The target was a DUF4375 domain-containing protein from Eubacteriales.

Target sequence: MKVILMNQQEFHMLDDEKLIWIYVELIIRKVRGKAPATKSQIIMQLTNGQRALFLFQVLYGHANNGIPQFFAQISYLADRLDIWSALKSGMKYFNDIEMLSLIEKMETVYAYYEVAQRREDRILLDELEKLYKERIPFTLKRIGSLIRSNPAEFTVSFDLISYEK

Starting minibinder sequence: REERRRRILRKILEVFGRVIERVGPTNKPKALFIFYYYYYYYYGDDDDDEDDDTFAERLEEAALEALQ

In silico complex, binder last:
Amino acid sequence: MKVILMNQQEFHMLDDEKLIWIYVELIIRKVRGKAPATKSQIIMQLTNGQRALFLFQVLYGHANNGIPQFFAQISYLADRLDIWSALKSGMKYFNDIEMLSLIEKMETVYAYYEVAQRREDRILLDELEKLYKERIPFTLKRIGSLIRSNPAEFTVSFDLISYEK
Amino acid sequence: REERRRRILRKILEVFGRVIERVGPTNKPKALFIFYYYYYYYYGDDDDDEDDDTFAERLEEAALEALQ
Repeated sequence: MKVILMNQQEFHMLDDEKLIWIYVELIIRKVRGKAPATKSQIIMQLTNGQRALFLFQVLYGHANNGIPQFFAQISYLADRLDIWSALKSGMKYFNDIEMLSLIEKMETVYAYYEVAQRREDRILLDELEKLYKERIPFTLKRIGSLIRSNPAEFTVSFDLISYEK
Repeated sequence: REERRRRILRKILEVFGRVIERVGPTNKPKALFIFYYYYYYYYGDDDDDEDDDTFAERLEEAALEALQ
């Protein structure tokens, strides 16, 4: 029974994962190679959906390699750039209450892990990894469904005019 | 190569600090998002001959102008 359900989820996950990356990459392609003023103008004109996709990709692109690596990748931003609030705001946009709760738990463990650096932290990290692996397929499906039902909220649609060269 | 990336990222964080101090709280989330792009997705695709200080000045000017 497990085998058939995993195969269906793998197919749905691959479709949604590729869709999400395609939408993020379209924005990156429009920004890359432009002068800083043009990059900033494009970035400031992103929709809330597009911003939430970028924030999701920060989580997804780093947490799949394990929670310790995810914590390492965000450590430069955690104290100065409020990355935890940003990641949570992205999940609030997608109305993914369970992933939002998990990110809140990650934030709590991150604060403790940075201070204590103890062996007991490994048990907490293992639990976070388990919860993440269990939830992420549903998060991908939810985001993919939102993109498919409302593509205008996630498509880059600006006419970009360069004012600095 | 990794040393150059770390140096550029430090400059970006220094710029962000100055930009945040100059924008109001309404624009802080937007300013933060500009720097998330540079930190996670920037690959040094601007002018190759530009030194780090000139890049930092252009970035700061561009960010402040966009947040007007």

All structures and binding outcomes here were computational predictions, not measurements.

## Trial 1: Positions 34 and 59

The binder edits I34->V + L59->D were predicted to weaken binding. I34, in the second helix, had rested against target I43 and M44, while L59, in the third, had grazed target P36. The variant could not be placed reliably. Either a smaller hydrophobic side chain or a new charge may have been responsible.

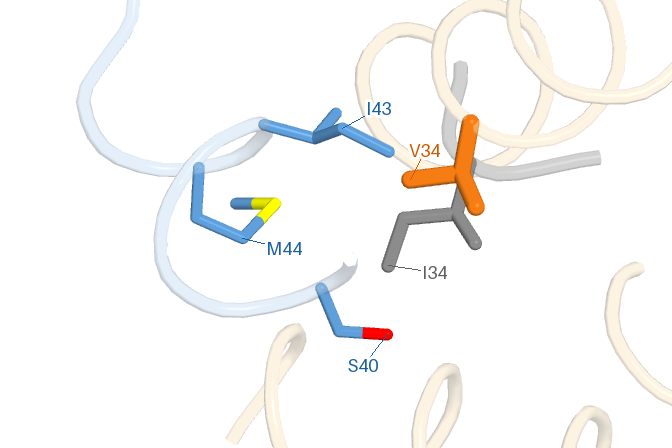
I34->V near target S40, I43 and M44, with the old side chain gray, the new one orange and target residues blue. Each close-up shows one of several predicted models, with close polar atoms joined by dashes; a bond that most other predictions lack is treated as absent in the text.

## Trial 2: Position 13

L13->F left predicted binding about the same. From the first helix, leucine had touched target L81, and the larger ring also reached Y76 and L77. The extra contact brought no clear advantage, so the parent sequence stayed as it was.

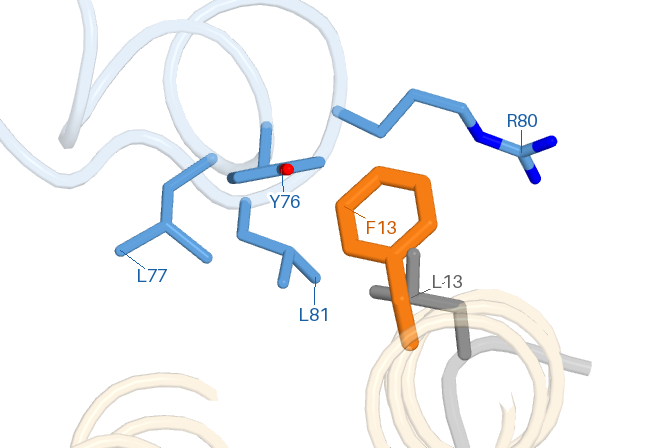
L13->F beside target Y76, L77, R80 and L81.

## Trial 3: Positions 13 and 37

L13->A + Y37->L came out behind in the prediction. L13 had met target L81, and Y37 had lain against target V31, K39 and I43. No dependable complex emerged. Both edits shrank contacting side chains, which may have loosened the packing.

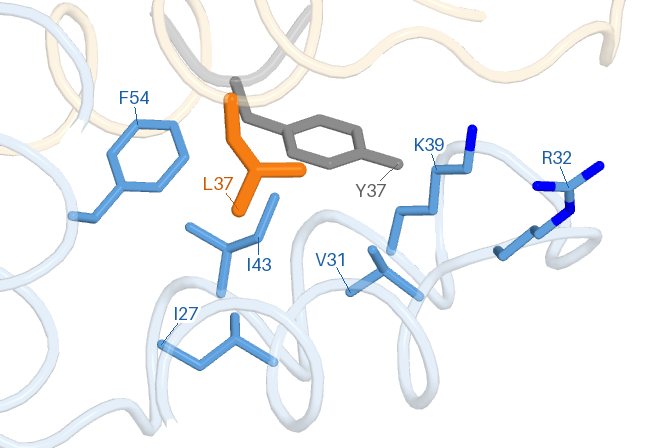
Y37->L near target V31, K39, I43 and F54.

## Trial 4: Positions 13 and 34

L13->V + I34->L was predicted to strengthen binding, and this variant became the parent sequence. V13 touched target Y76 instead of L81. L34 kept target I43 and M44 and added S40, while binder Y36 and Y38 gained hydrogen bonds to the target backbone. Leucine branches farther from the backbone than isoleucine and may have fitted better, but neither edit was tested alone.

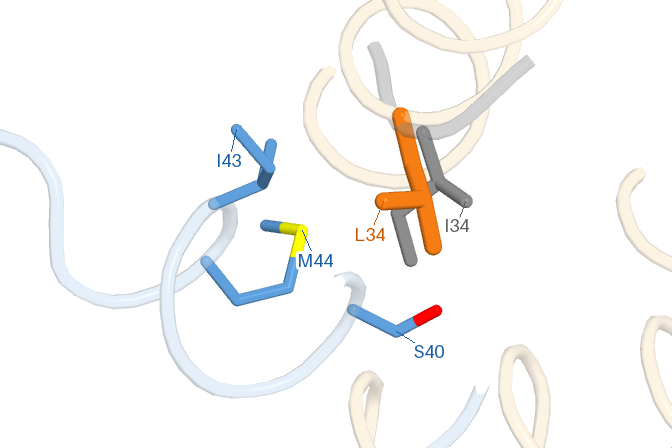
I34->L beside target S40, I43 and M44.

## Trial 5: Position 41

Y41->L made a poorer predicted binder. Y41, in the loop after the second helix, had pressed against target I28 and F54 and hydrogen-bonded to the F54 backbone. Leucine kept only the F54 packing, suggesting that tyrosine's reach and hydroxyl were useful.

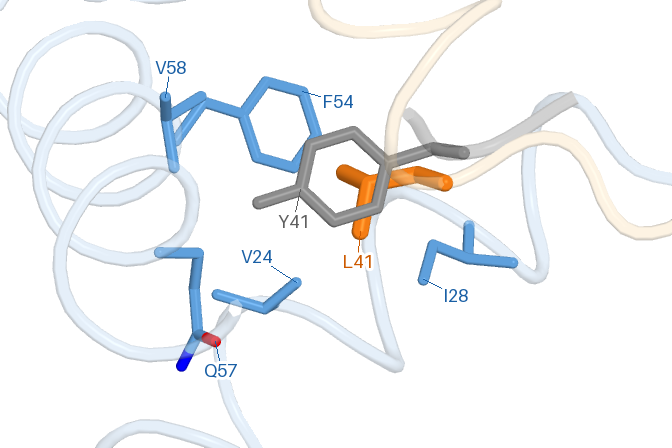
Y41->L near target I28, F54 and V58.

## Trial 6: Positions 33 and 35

With F33->L + F35->E, the design was predicted to bind worse. F33 had nestled among target I43, L46, R51, F54 and L55, and F35 had covered target L77 and L81. The new arrangement was uncertain, but losing both rings and putting a charge beside leucines probably suited these largely nonpolar patches poorly.

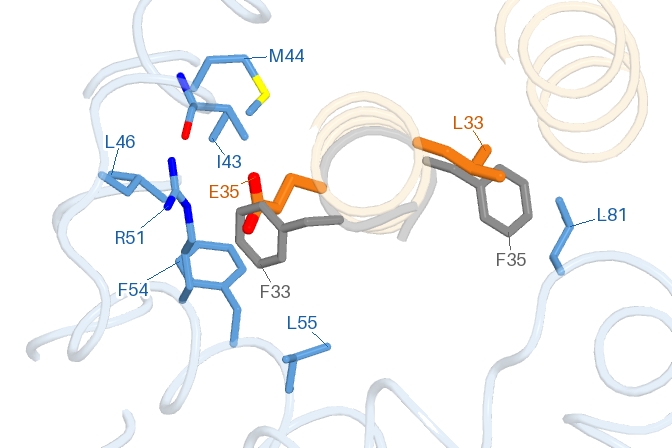
F33->L + F35->E laid onto the parent sequence's pose, near target I43, F54, L55 and L81.

## Trial 7: Positions 39 and 62

Y39->F + A62->E was predicted to weaken binding. Y39 had contacted target L77, and A62 had sat against target P36 and A37. Glutamate may have been too bulky there, although the model gave no trustworthy placement and the lost tyrosine hydroxyl could also have mattered.

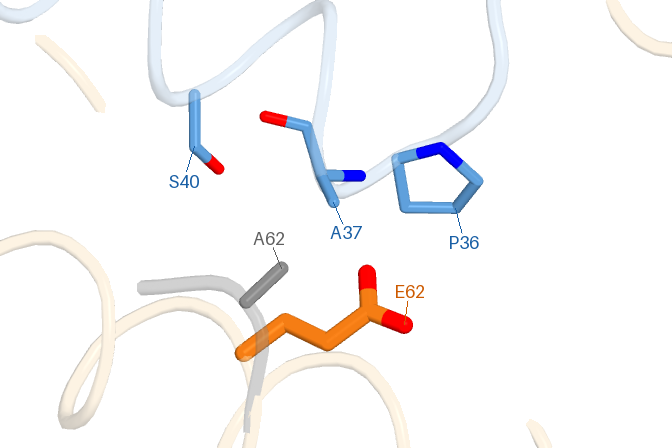
A62->E beside target P36, A37 and S40.

## Trial 8: Positions 62 and 66

A62->V + A66->D came out far behind in the prediction. These third-helix alanines had faced target P36, A37 and S40. The variant's contacts could not be established, but larger side chains plausibly crowded a close approach between helices.

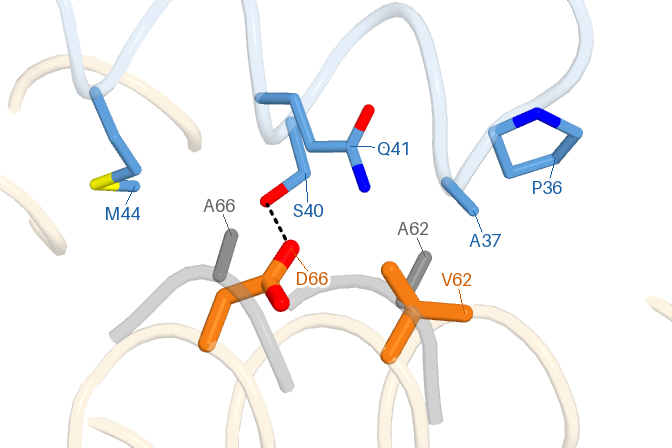
A62->V + A66->D near target P36, A37, S40 and Q41.

## Trial 9: Positions 40 and 43

The Y40->F + Y43->D variant was predicted to bind better, and both edits were carried forward. F40 kept tyrosine's contacts with target V58, H62 and L77. In the loop, Y43 had lacked a consistent partner, whereas D43 formed a salt bridge with target K39. The gain could have come from that charge pair, the less polar ring, or both.

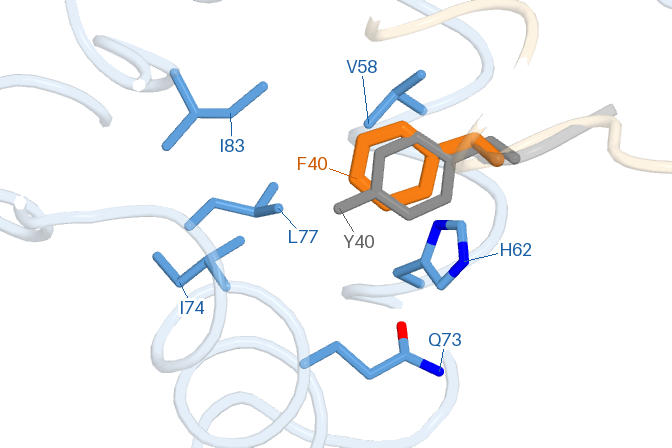
Y40->F among target V58, H62, L77 and I83.

## Trial 10: Positions 34 and 59

L34->I + L59->F gave a poorer predicted binder. Returning to isoleucine preserved contact with target I43 and M44 but gave up S40, and F59 found no lasting partner on the target. This fitted a preference for leucine at 34, though F59 may have contributed.

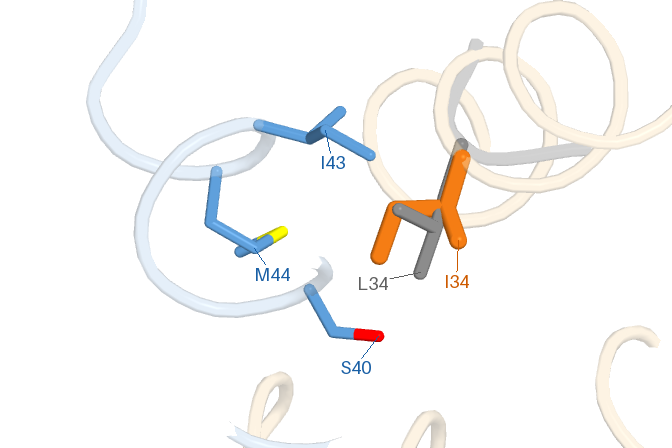
L34->I beside target S40, I43 and M44.

## Trial 11: Positions 34 and 59 again

L34->H + L59->E was predicted to weaken binding greatly, and the complex could not be modelled with confidence. Polar histidine may have matched target I43 and M44 less well than leucine. L59 had only brushed the target, so a charge there might instead have disturbed the binder's own fold.

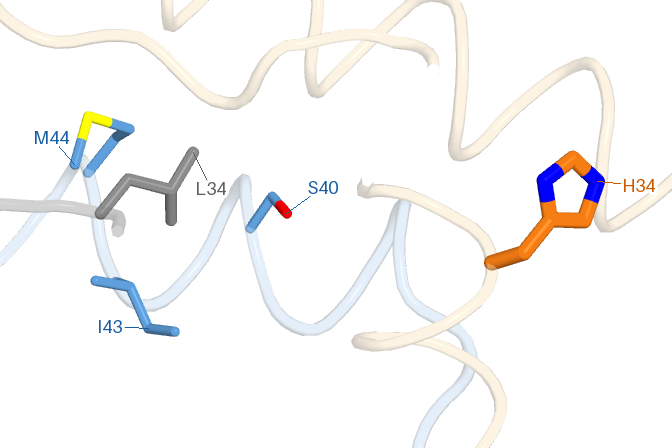
L34->H laid onto the parent sequence's pose, beside target S40, I43 and M44.

## Trial 12: Position 33

On its own, F33->L came out behind in the prediction. Leucine still met target I43, R51 and F54 but no longer reached L46 or L55, and binder D43 lost its salt bridge. The aromatic ring apparently filled this pocket more completely.

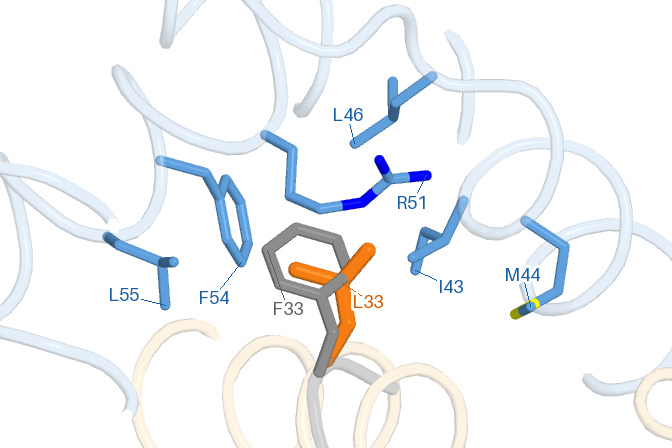
F33->L among target I43, L46, R51, F54 and L55.

## Trial 13: Position 36

Y36->V was predicted to strengthen binding greatly and entered the parent sequence. Tyrosine had touched target I83 and A86 and hydrogen-bonded to the backbone of L81, D82 and I83. Valine simply met target L55. Elsewhere, binder V13 and I20 gained target R80 and L81, respectively, and binder L32 moved from target L81 to D82.

The contacts alone did not explain so large a gain. Perhaps the bulky tyrosine had kept the surrounding helices from settling against the target.

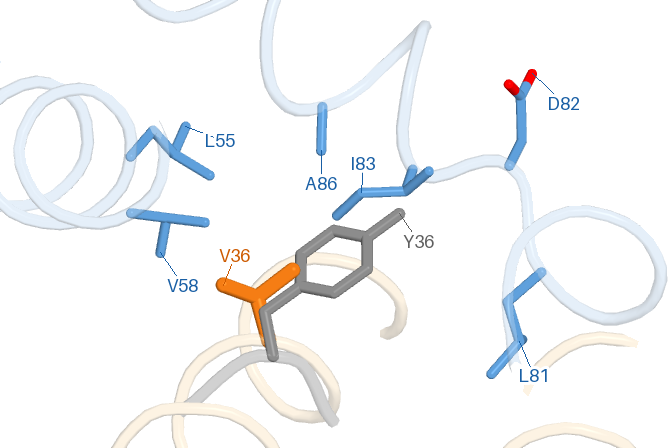
Y36->V near target L55, L81, D82, I83 and A86.

## Trial 14: Positions 32 and 66

With L32->Q + A66->D, the design was predicted to bind far worse. Q32 touched target L81 in place of D82 and A86. D66 traded alanine's packing for hydrogen bonds to target S40 and the Q41 backbone, while binder Y38 lost its bonds to target P36 and S40. The new bonds may not have repaid those losses or the cost of pulling polar groups out of water.

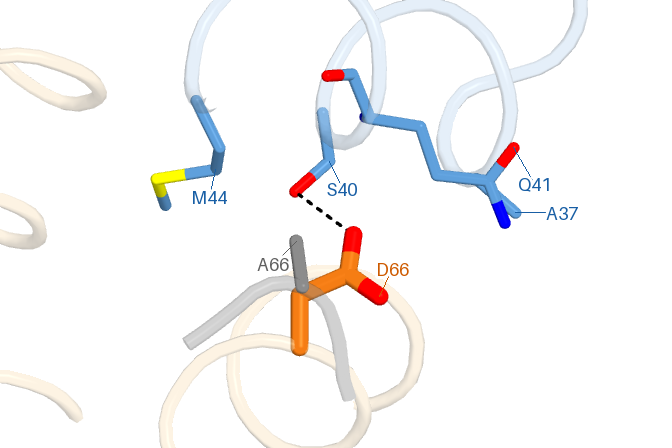
A66->D beside target S40, Q41 and M44.

## Trial 15: Positions 41 and 65

Y41->L + E65->D produced a far poorer predicted binder. L41 retained target I28 and F54 but lost V58 and the hydrogen bond to the F54 backbone. E65 had only skimmed target Q41, and D65 made no regular contact, leaving position 41 the likelier cause.

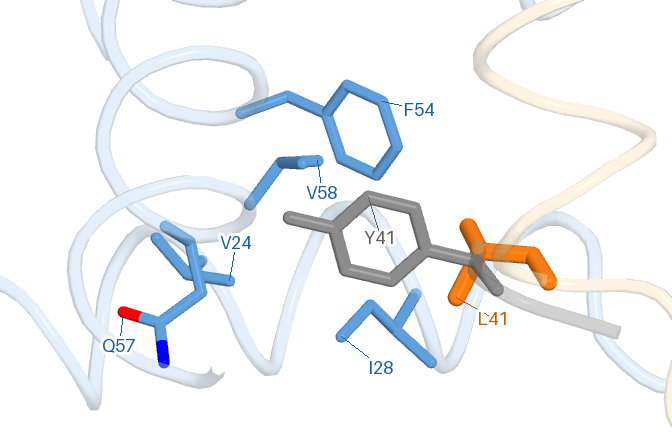
Y41->L near target I28, F54, Q57 and V58.

## Trial 16: Position 41

Y41->L alone came out far behind in the prediction. The same contacts disappeared at position 41 and, as in the previous trial, binder F35 lost target L77 and L81. Replacing this tyrosine was therefore enough for a large setback without E65->D.

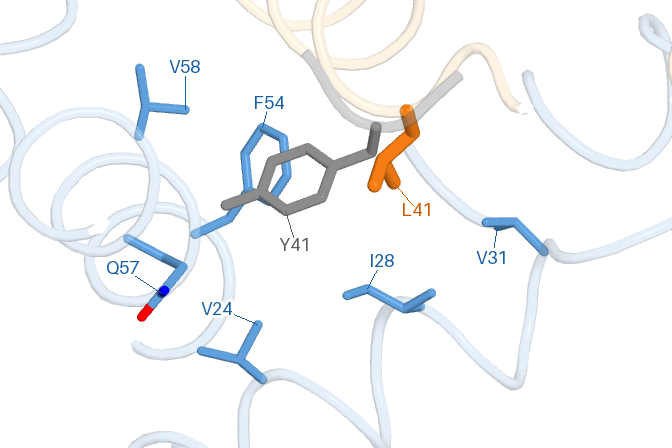
Y41->L near target I28, V31, F54 and V58.

## What this target wants

The best design carried L13->V + I34->L + Y36->V + Y40->F + Y43->D. It was predicted to bind far better than the start, with a confidently modelled interface.

Final sequence: REERRRRILRKIVEVFGRVIERVGPTNKPKALFLFVYYYFYYDGDDDDDEDDDTFAERLEEAALEALQ

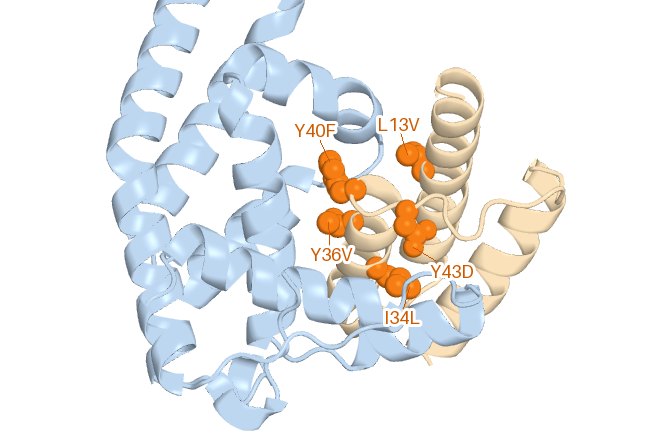
The final complex, with the target pale blue, the binder pale orange and side chains changed from the start as orange spheres.

The predictions favored a largely hydrophobic second helix and well-placed aromatic anchors. The clearest were binder F33, in the pocket around target I43, F54 and L55, and Y41, which combined packing with a hydrogen bond to the target F54 backbone. Leucine fell short at both. At binder position 36, however, small valine was strongly preferred to tyrosine, despite the lost hydrogen bonds.

Paired edits gave more tentative support to L34 against target S40, I43 and M44, V13 near target Y76, F40 against target V58, H62 and L77, and acidic D43 near target K39. They also argued for keeping the rings at 35 and 37 and the small alanines at 62 and 66. Variants with polar or charged replacements at binder positions 32, 34, 35, 59, 62 or 66 were all predicted to bind worse, making these changes to avoid, though none was tested alone.